Client: What is the target, and where does the binder sit on it?

Consultant: It is a bacterial terminase sequence, possibly a single domain of the protein. The site is a helical patch and an adjoining loop, with nonpolar side chains bordered by charged ones.

Client: Here is the target: MSLQPDHQGEATSLSISNPRAALALVEHYRKHGFKDAGELLKFIEAFWGLRLPRAKVCPEHTPPAEYVNAAFFEEVQNCVCWANRGGGKTLNGALATWLDSVFKPGCETKILGGSLEQSQKMYSHIQERFATSSFTHLVEGEMLKTFTKMAGGGSIQILTASSKSVRGPHPQKLKLDEVDEIDPELYEAALFIPQTARKIKASIQIYSTMHKAYGLMNRVITEAAESGFRIFKWCIFDVMEKCVGRDCEACALWEDCGGRARNADGFIKIDDAITKKRMASREAWEAEALCLMPSQEGLIYREFDPSIHVVSDIG

And here is the starting design, a 69-residue minibinder: SEEERLEAEYEKEQKKYIKKLDEIVDFKLENDGESEEYKKELARLNKEAEKMDKKVSKIKNKIEEVRAQ

This is the structural model for those sequences.
């Protein structure tokens, strides 16, 4: 199982293959802290082998690095990452959780996904980063399938979908992955779980695409300002590799890109994005790649001519 | 004491090692090439870091030996 990037840029050969160097950096920053966002991003590249996209590509969007920085330095409390499919939202959530667990003594984090399998996806990214021989001492005992206790205090726990799983000790951090797939009653109960403790702020962090017109994610985004949720939004172009030397007039992505990928600094291969656009319905492409609100036109046409129309694929 | 002297030496050498690691990260972030010059310089920096790592590890081992007495 490779610990190197699968969705977020090229692996660095620098310090990932040298576990002693990686451990030295961890111990240094545990003792001294990080001075600013630049120092944190350097550590992430050195330790995780990931260069987080940080260029501003699409207007009014945010790169993933902005989320990670704001979350780690607690510059926001509640937030939502509205991101494209394959855009790294689960990996970035795992990274933010790992950073909190390693660098904030006593941080308790609970992870709730739309299914146990989805929650385990975020958790497995975290497990992979602790499984190298240089970092096993950061964990107390072994990492269990749904629970990890940190050697210096704190924990990471996957919650099951039952209401019993949301009870018990209050974490500081609650991570909700694919919120549209979470039972609304469970979601409402989960909002009350986080508590500030041990100088670590309470935070609810949500990660999802917007694939349901009337789901929880739509509500979270629509009500974000009133509810105090900061929105971090990135679409496929915000995490795309830098475009070099392509003929824009011949490019299948041109109508959506408009040339913006020339400023990109991410990891999604342009040819893969072209293939996905060709394969996807227009609705799926807009929702899952461009992070646009799902269209309601299908519902209107269904009312006017139900005999010939199929259910819109908003997913 | 011997332990205090070794701990001071360890801290001094550890700071040098961390500074070298930071230099390596900065070098990688500032370079967008896969050129032979880039690979050669990165290898040189990594070799220097390895020497520092070995020195720091020796001091740490000596401290652990003194503490076990």
């Amino acid at each position: 199982m490779s610990l190197q990037p699968d969705h977020q840029g090229e692996a660095t050969s620098l310090s990932i293959s040298n576990p002693r160097a990686a451990l030295a950096l961890v111990e240094h920053y545990r003792k001294h802290g990080f001075k600013d966002a630049g120092e944190l991003l350097k550590f992430i590249e050195a330790f995780w082998g990931l260069r987080l996209p940080r260029a501003k590509v699409c207007p009014e969007h945010t790169p993933p690095a902005e989320y990670v920085n704001a979350a780690f330095f607690e510059e926001v409390q509640n937030c939502v990452c509205w991101a494209n499919r394959g855009g790294g939202k689960t990996l970035n959530g795992a990274l933010a959780t790992w950073l909190d667990s390693v660098f904030k003594p006593g941080c308790e984090t609970k992870i709730l996904g739309g299914s146990l399998e989805q929650s385990q996806k975020m958790y497995s990214h975290i497990q992979e980063r602790f499984a190298t021989s240089s970092f096993t001492h950061l964990v107390e005992g072994e990492m269990l399938k749904t629970f990890t206790k940190m050697a210096g205090g704190g924990s990471i726990q996957i919650l099951t979908a039952s209401s019993k799983s949301v009870r018990g000790p209050h974490p500081q951090k609650l991570k909700l992955d694919e919120v549209d797939e979470i039972d609304p009653e469970l979601y409402e109960a989960a909002l009350f779980i986080p508590q500030t403790a041990r100088k670590i702020k309470a935070s609810i962090q949500i990660y999802s695409t917007m694939h349901k017109a009337y789901g929880l994610m739509n509500r979270v985004i629509t009500e974000a300002a009133e509810s105090g949720f900061r929105i971090f939004k990135w679409c496929i172009f915000d995490v795309m590799e830098k475009c070099v030397g392509r003929d824009c007039e011949a490019c299948a992505l041109w109508e959506d890109c408009g040339g913006r990928a020339r400023n990109a600094d991410g990891f999604i291969k342009i040819d893969d994005a072209i293939t996905k656009k060709r394969m996807a319905s227009r609705e799926a492409w807009e929702a899952e790649a461009l992070c646009l609100m799902p269209s309601q036109e299908g519902l209107i046409y269904r009312e006017f001519d139900p005999s010939i129309h199929v259910v819109s694929d908003i997913g | 004491s011997e332990e205090e002297r070794l701990e001071a030496e360890y801290e001094k050498e550890q700071k040098k090692y961390i500074k070298k690691l930071d230099e390596i990260v900065d070098f990688k972030l500032e370079n967008d090439g896969e050129s032979e010059e880039y690979k050669k310089e990165l290898a040189r920096l990594n070799k220097e870091a390895e020497k520092m790592d070995k020195k720091v590890s020796k001091i740490k081992n000596k401290i652990e030996e003194v503490r076990a007495q």

How do they meet?

Consultant: All the structures and outcomes here are computed predictions, not laboratory measurements. The binder's first helix lays Tyr17, Ile18 and Leu21 over the target's Ala21, Ala24, Leu25 and His28. Further along, its Asp22, Val25, Asp26 and Leu29 gather around target Lys42, while Asp53 and Ser57 on its second helix meet target Arg20.

Client: What does Gln14→Asn/Asp53→Glu do to the binder?

Consultant: The modelled interface improves, and this candidate becomes the baseline. Glu53 keeps the salt bridge to target Arg20 and also packs against it, although binder Ser57 loses its hydrogen bond to that arginine. Asn14 gives up a faint contact with target Ala24. Glutamate's extra reach may help, but the two mutations share the credit.

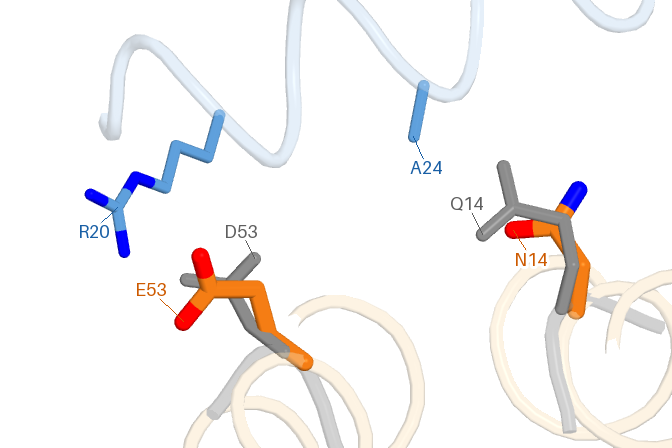
Asp53→Glu and Gln14→Asn by target Arg20 and Ala24, with old side chains gray, new ones orange and target residues blue. Each close-up shows one of several predicted models, with close polar atoms joined by dashes; the text goes by what most predictions agree on, which may be fewer bonds.

Client: What about Tyr17→Arg/Val25→Ile?

Consultant: It scores about level with the baseline, which stays. Binder position 17 trades packing on target Ala24 for a hydrogen bond to the backbone of target Arg20. Ile25 touches the same target residues as valine, Ile16, Lys42 and Ala46, so its extra carbon finds no new partner.

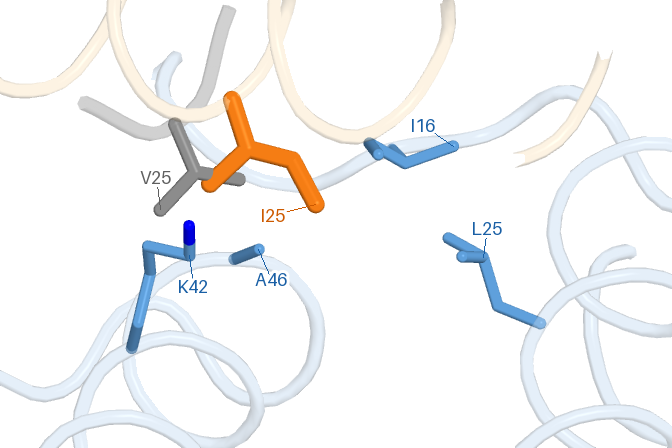
Val25→Ile beside target Ile16, Leu25, Lys42 and Ala46.

Client: And Glu11→Arg/Tyr17→Gly?

Consultant: The predicted effect is strongly negative, and the binder has no reliable placement. Arginine puts a positive charge where binder Glu11 pairs with target Lys31. Glycine removes the ring that rests on target Ala24, and tends to loosen helices too. Either could be responsible.

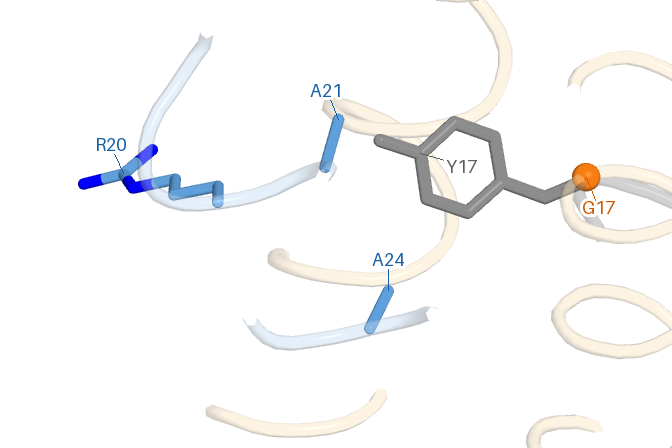
Tyr17→Gly, overlaid on the baseline pose, near target Arg20, Ala21 and Ala24.

Client: How does Ile18→Val fare alone?

Consultant: It is predicted to bind more weakly. Binder Ile18 spans target Ala24, Leu25 and His28, whereas the shorter valine misses Ala24. The binder shifts, gaining hydrogen bonds to target Glu27, His32 and the Ala24 backbone, but its Tyr17, Leu21 and Glu53 lose packing. I infer that a snug nonpolar fit here is worth more than those new bonds.

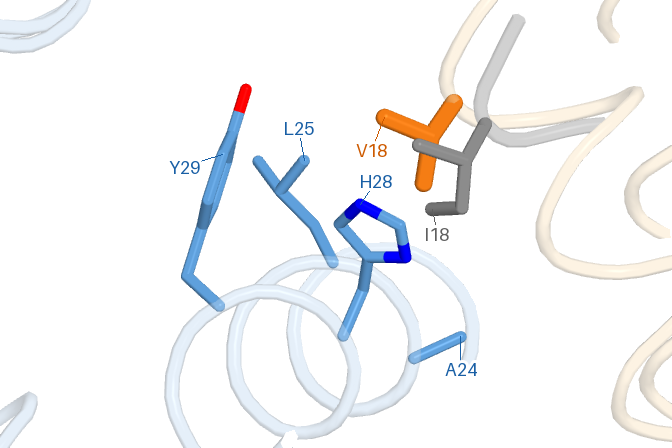
Ile18→Val among target Ala24, Leu25, His28 and Tyr29.

Client: What happens with Ile18→Pro/Leu29→Met?

Consultant: The modelled interface deteriorates sharply, and no trustworthy pose emerges. Proline cannot donate a backbone hydrogen bond, so it probably distorts the binder's first helix just where that covers target Leu25. Methionine also replaces the leucine lying against target Lys42 and Glu45, and its part cannot be separated out.

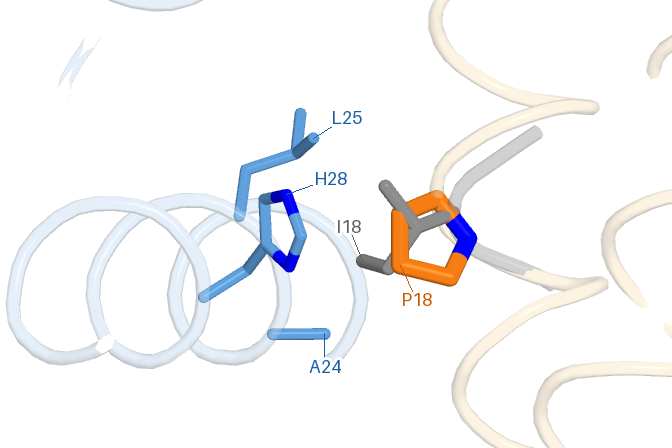
Ile18→Pro, placed on the baseline pose, with target Ala24, Leu25 and His28.

Client: What does Asp22→Gln do?

Consultant: This candidate is expected to be a stronger binder, and it takes over as the baseline. Binder position 22 exchanges its salt bridge with target Lys42 for a hydrogen bond to target Tyr29, while binder Val25 loses contact with that lysine. A longer, neutral amide seems to suit this spot better than a short acid, even at the cost of a charge pair.

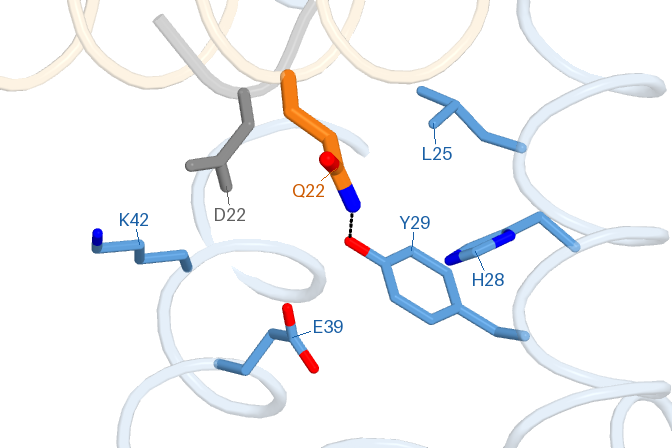
Asp22→Gln surrounded by target Tyr29, Glu39 and Lys42.

Client: How about Leu21→Phe/Leu29→Thr?

Consultant: It scores below the baseline. Binder Leu21 nestles against target Ile16, Ala21 and Leu25; phenylalanine keeps only Leu25 of these and reaches target Phe43 and Phe47. Thr29 still touches target Glu45 but loses Lys42. The pose moves, pulling binder Tyr17 and Ile18 off target Ala24. The ring may be too bulky, though the smaller threonine could cost something as well.

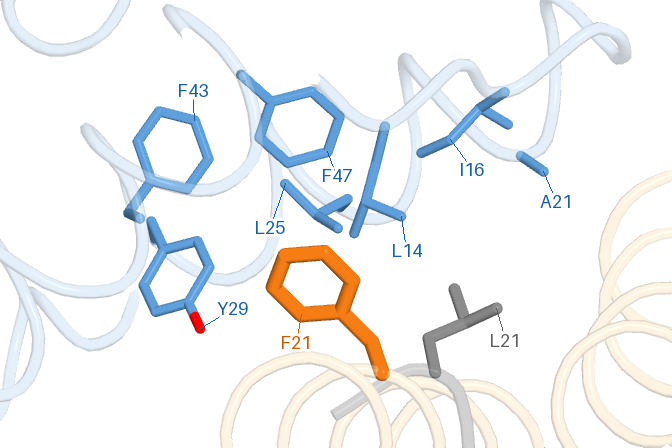
Leu21→Phe with target Ile16, Ala21, Leu25, Phe43 and Phe47.

Client: And Leu29→Lys by itself?

Consultant: It is predicted to bind much more weakly. Lysine still lies against target Lys42 and forms a salt bridge with target Glu45, but it brings its charge close to target Arg54. Leucine packs on the carbon stems of Lys42 and Glu45 without adding any charge. Repulsion and the loss of that nonpolar cover probably outweigh the new bridge.

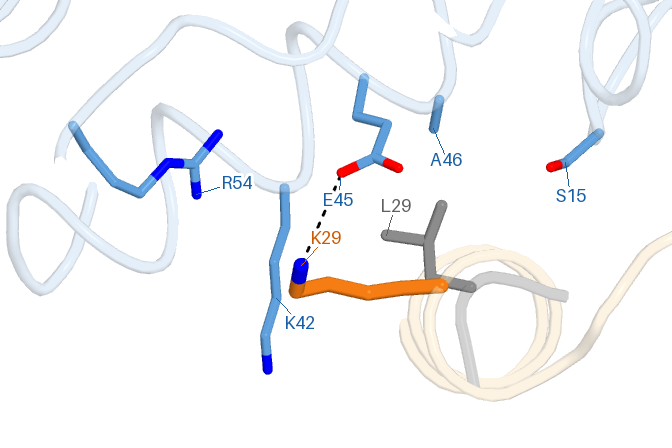
Leu29→Lys near target Lys42, Glu45 and Arg54.

Client: What comes of Leu21→Lys/Val25→Ala?

Consultant: The candidate falls far below the baseline, with no dependable docking arrangement. Lysine would carry a charge into the nonpolar patch of target Ile16, Ala21 and Leu25, where it would be costly to shed water. Alanine trims the binder side chain that meets target Ile16 and Ala46. Both plausibly weaken the same stretch of packing.

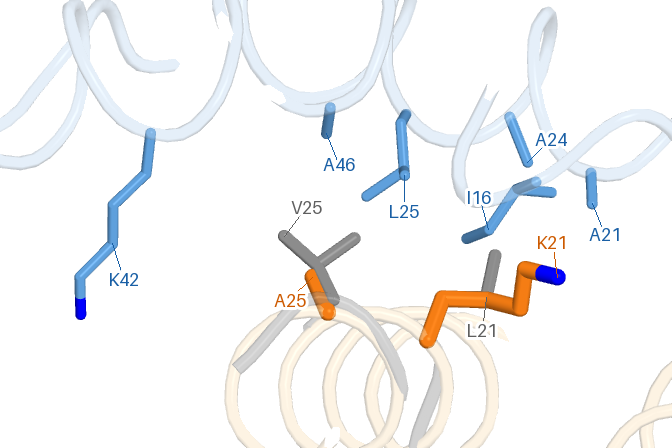
Leu21→Lys and Val25→Ala, superposed on the baseline pose, by target Ile16, Ala21, Leu25 and Ala46.

Client: What is the effect of Glu11→Pro?

Consultant: The predicted effect is roughly neutral, so the baseline is kept. Binder Glu11 only grazes target Lys31 in this baseline, and proline has no lasting partner. Contacts with the target loop at Leu14 and Ile16 also slip, without an evident penalty. This position appears peripheral, which may be why even proline is tolerated.

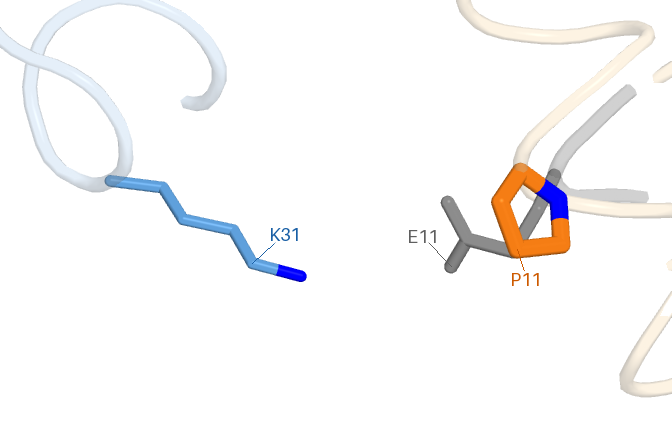
Glu11→Pro opposite target Lys31.

Client: And Gln22→Met/Leu29→Ile?

Consultant: The modelled interface deteriorates. Met22 packs on target Leu25 and Lys42 but gives up the hydrogen bond to target Tyr29. Ile29 keeps target Glu45 and exchanges Lys42 for Leu14, while binder Lys28 loses its bond to the target's Leu14 backbone. Either the missing amide or the altered branching at position 29 might explain it.

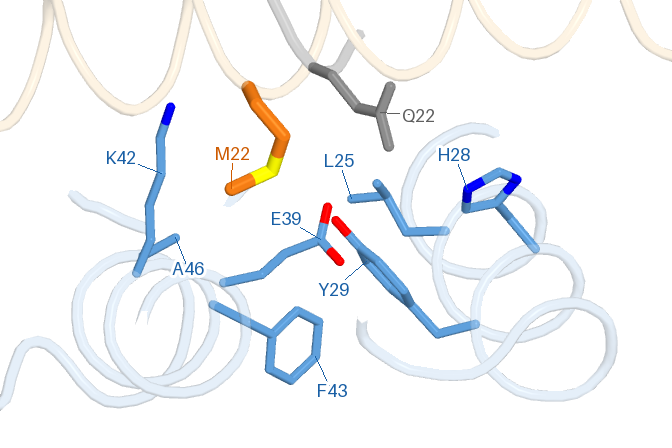
Gln22→Met amid target Leu25, Tyr29 and Lys42.

Client: Where does Leu21→Lys/Ile24→Met land?

Consultant: It is expected to be a far weaker binder, and the prediction cannot settle on a pose. Binder Ile24 has no consistent target contact in the baseline, whereas Leu21 sits against target Ile16, Ala21 and Leu25. Both candidates with Lys21 lose their placement, which points to buried charge, although neither isolates it.

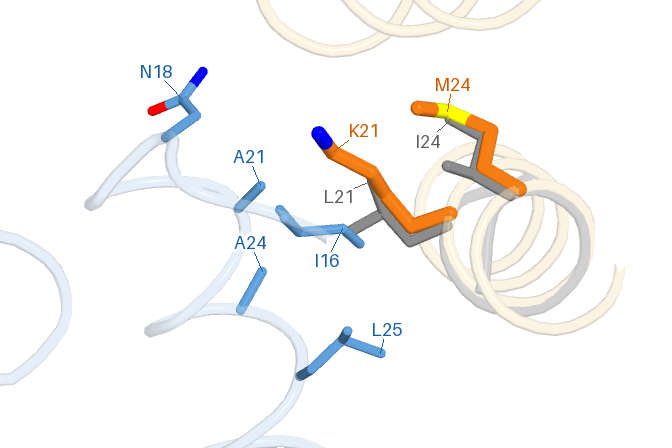
Leu21→Lys and Ile24→Met, set on the baseline pose, near target Ile16, Ala21, Ala24 and Leu25.

Client: What about Glu11→Lys/Glu53→Lys?

Consultant: The predicted effect is negative. Lys11 loses the faint touch on target Lys31, and Lys53 puts a like charge beside target Arg20, where glutamate packs. Binder Ile18 also comes off target Leu25. Both mutations turn an acid into a base opposite a positive target residue, a likely poor match.

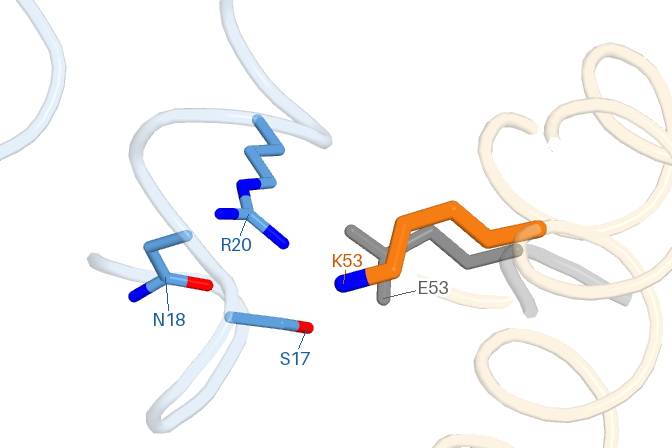
Glu53→Lys next to target Ser17, Asn18 and Arg20.

Client: How does Ile18→Thr/Leu29→Val compare?

Consultant: It scores below the baseline. The smaller, more polar Thr18 holds on to target His28 but loses Ala24 and Leu25. Val29 keeps leucine's partners, target Lys42 and Glu45, and binder Gln22 gains a hydrogen bond to target His28. The lost packing at position 18 would fit the Ile18→Val result, though Val29 may contribute.

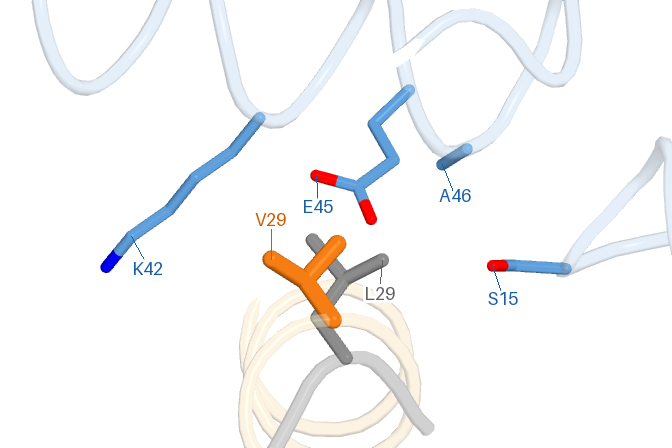
Leu29→Val facing target Lys42, Glu45 and Ala46.

Client: And Glu53→Lys on its own?

Consultant: That is predicted to bind more weakly. Glutamate lies against target Arg20, while lysine here makes no stable contact with the target. The mutation is therefore costly even without Glu11→Lys, presumably because the arginine loses an oppositely charged partner.

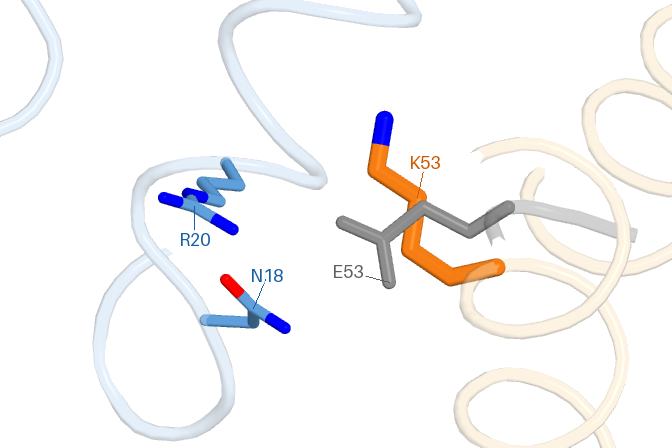
Glu53→Lys with target Asn18 and Arg20.

Client: What does Lys15→Met/Lys28→Gln do?

Consultant: The modelled interface improves, making this the new baseline. Binder Lys15 has no regular partner, but methionine packs on target His28. Binder Lys28 hydrogen-bonds to the backbone of target Leu14 and Ser15; glutamine instead packs on Leu14 and bonds to Ser15. The added packing at both ends of the site is a reasonable explanation, but I cannot assign the gain to either mutation.

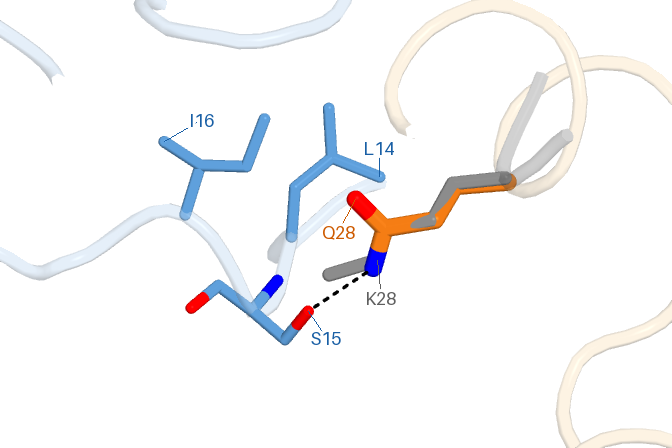
Lys28→Gln along target Leu14, Ser15 and Ile16.

Client: What about Glu11→Thr/Gln22→Tyr?

Consultant: It scores far below the baseline. In this baseline, binder Glu11 forms a salt bridge with target Lys31, and Gln22 hydrogen-bonds to target Tyr29 and Glu39. Threonine loses the bridge. Tyrosine drops Glu39 but keeps the Tyr29 bond and packs on target Leu25, Tyr29 and Lys42. The lost polar contacts may matter, but they do not clearly explain so large a fall.

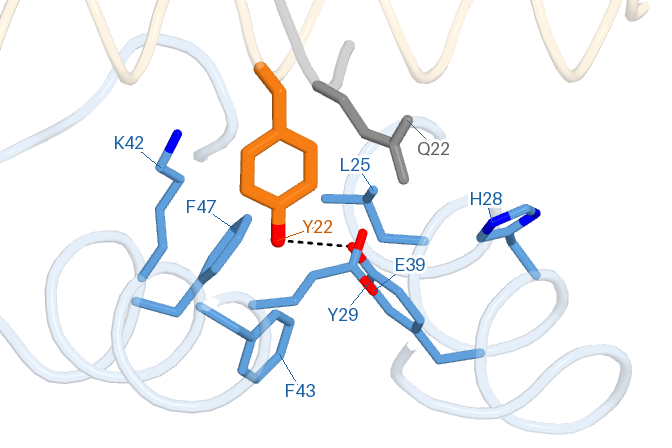
Gln22→Tyr among target Leu25, Tyr29, Glu39 and Lys42.

Client: Which design comes out best overall?

Consultant: The one carrying Gln14→Asn/Lys15→Met/Asp22→Gln/Lys28→Gln/Asp53→Glu. It is predicted to bind much more tightly than the start, and its interface is modelled with confidence.

Its sequence is: SEEERLEAEYEKENMKYIKKLQEIVDFQLENDGESEEYKKELARLNKEAEKMEKKVSKIKNKIEEVRAQ

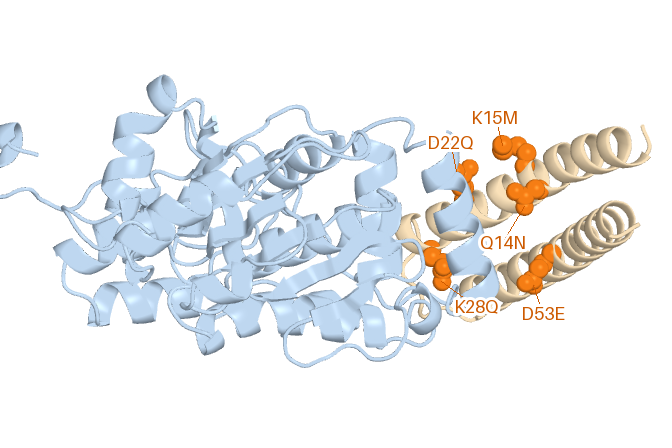
The final complex, with the target pale blue, the binder pale orange and side chains that differ from the start as orange spheres.

Client: So what does this target want from a binder?

Consultant: The predictions favor a helix with well-fitted nonpolar side chains: Ile18 and Leu21 over the target's Ala21, Ala24, Leu25 and His28, valine or isoleucine at position 25 by target Ala46, and Leu29 against target Lys42 and Glu45. Binder Tyr17 covers target Ala24, although arginine appears tolerable there alongside Ile25.

Around that core, they favor Gln22 for hydrogen bonds to target Tyr29 and Glu39, and an acid at position 53 for target Arg20. Binder Met15 and Gln28, favored as a pair, engage target His28 and the loop at Leu14 and Ser15. The best design also keeps salt bridges from its Glu11 and Asp26 to target Lys31 and Lys42.

They disfavor shrinking binder Ile18 and placing lysine at position 29 or 53. On less direct evidence, from paired mutations, they also argue against lysine or phenylalanine at 21, methionine or tyrosine at 22, and glycine at 17 or proline at 18, in the heart of the binding helix.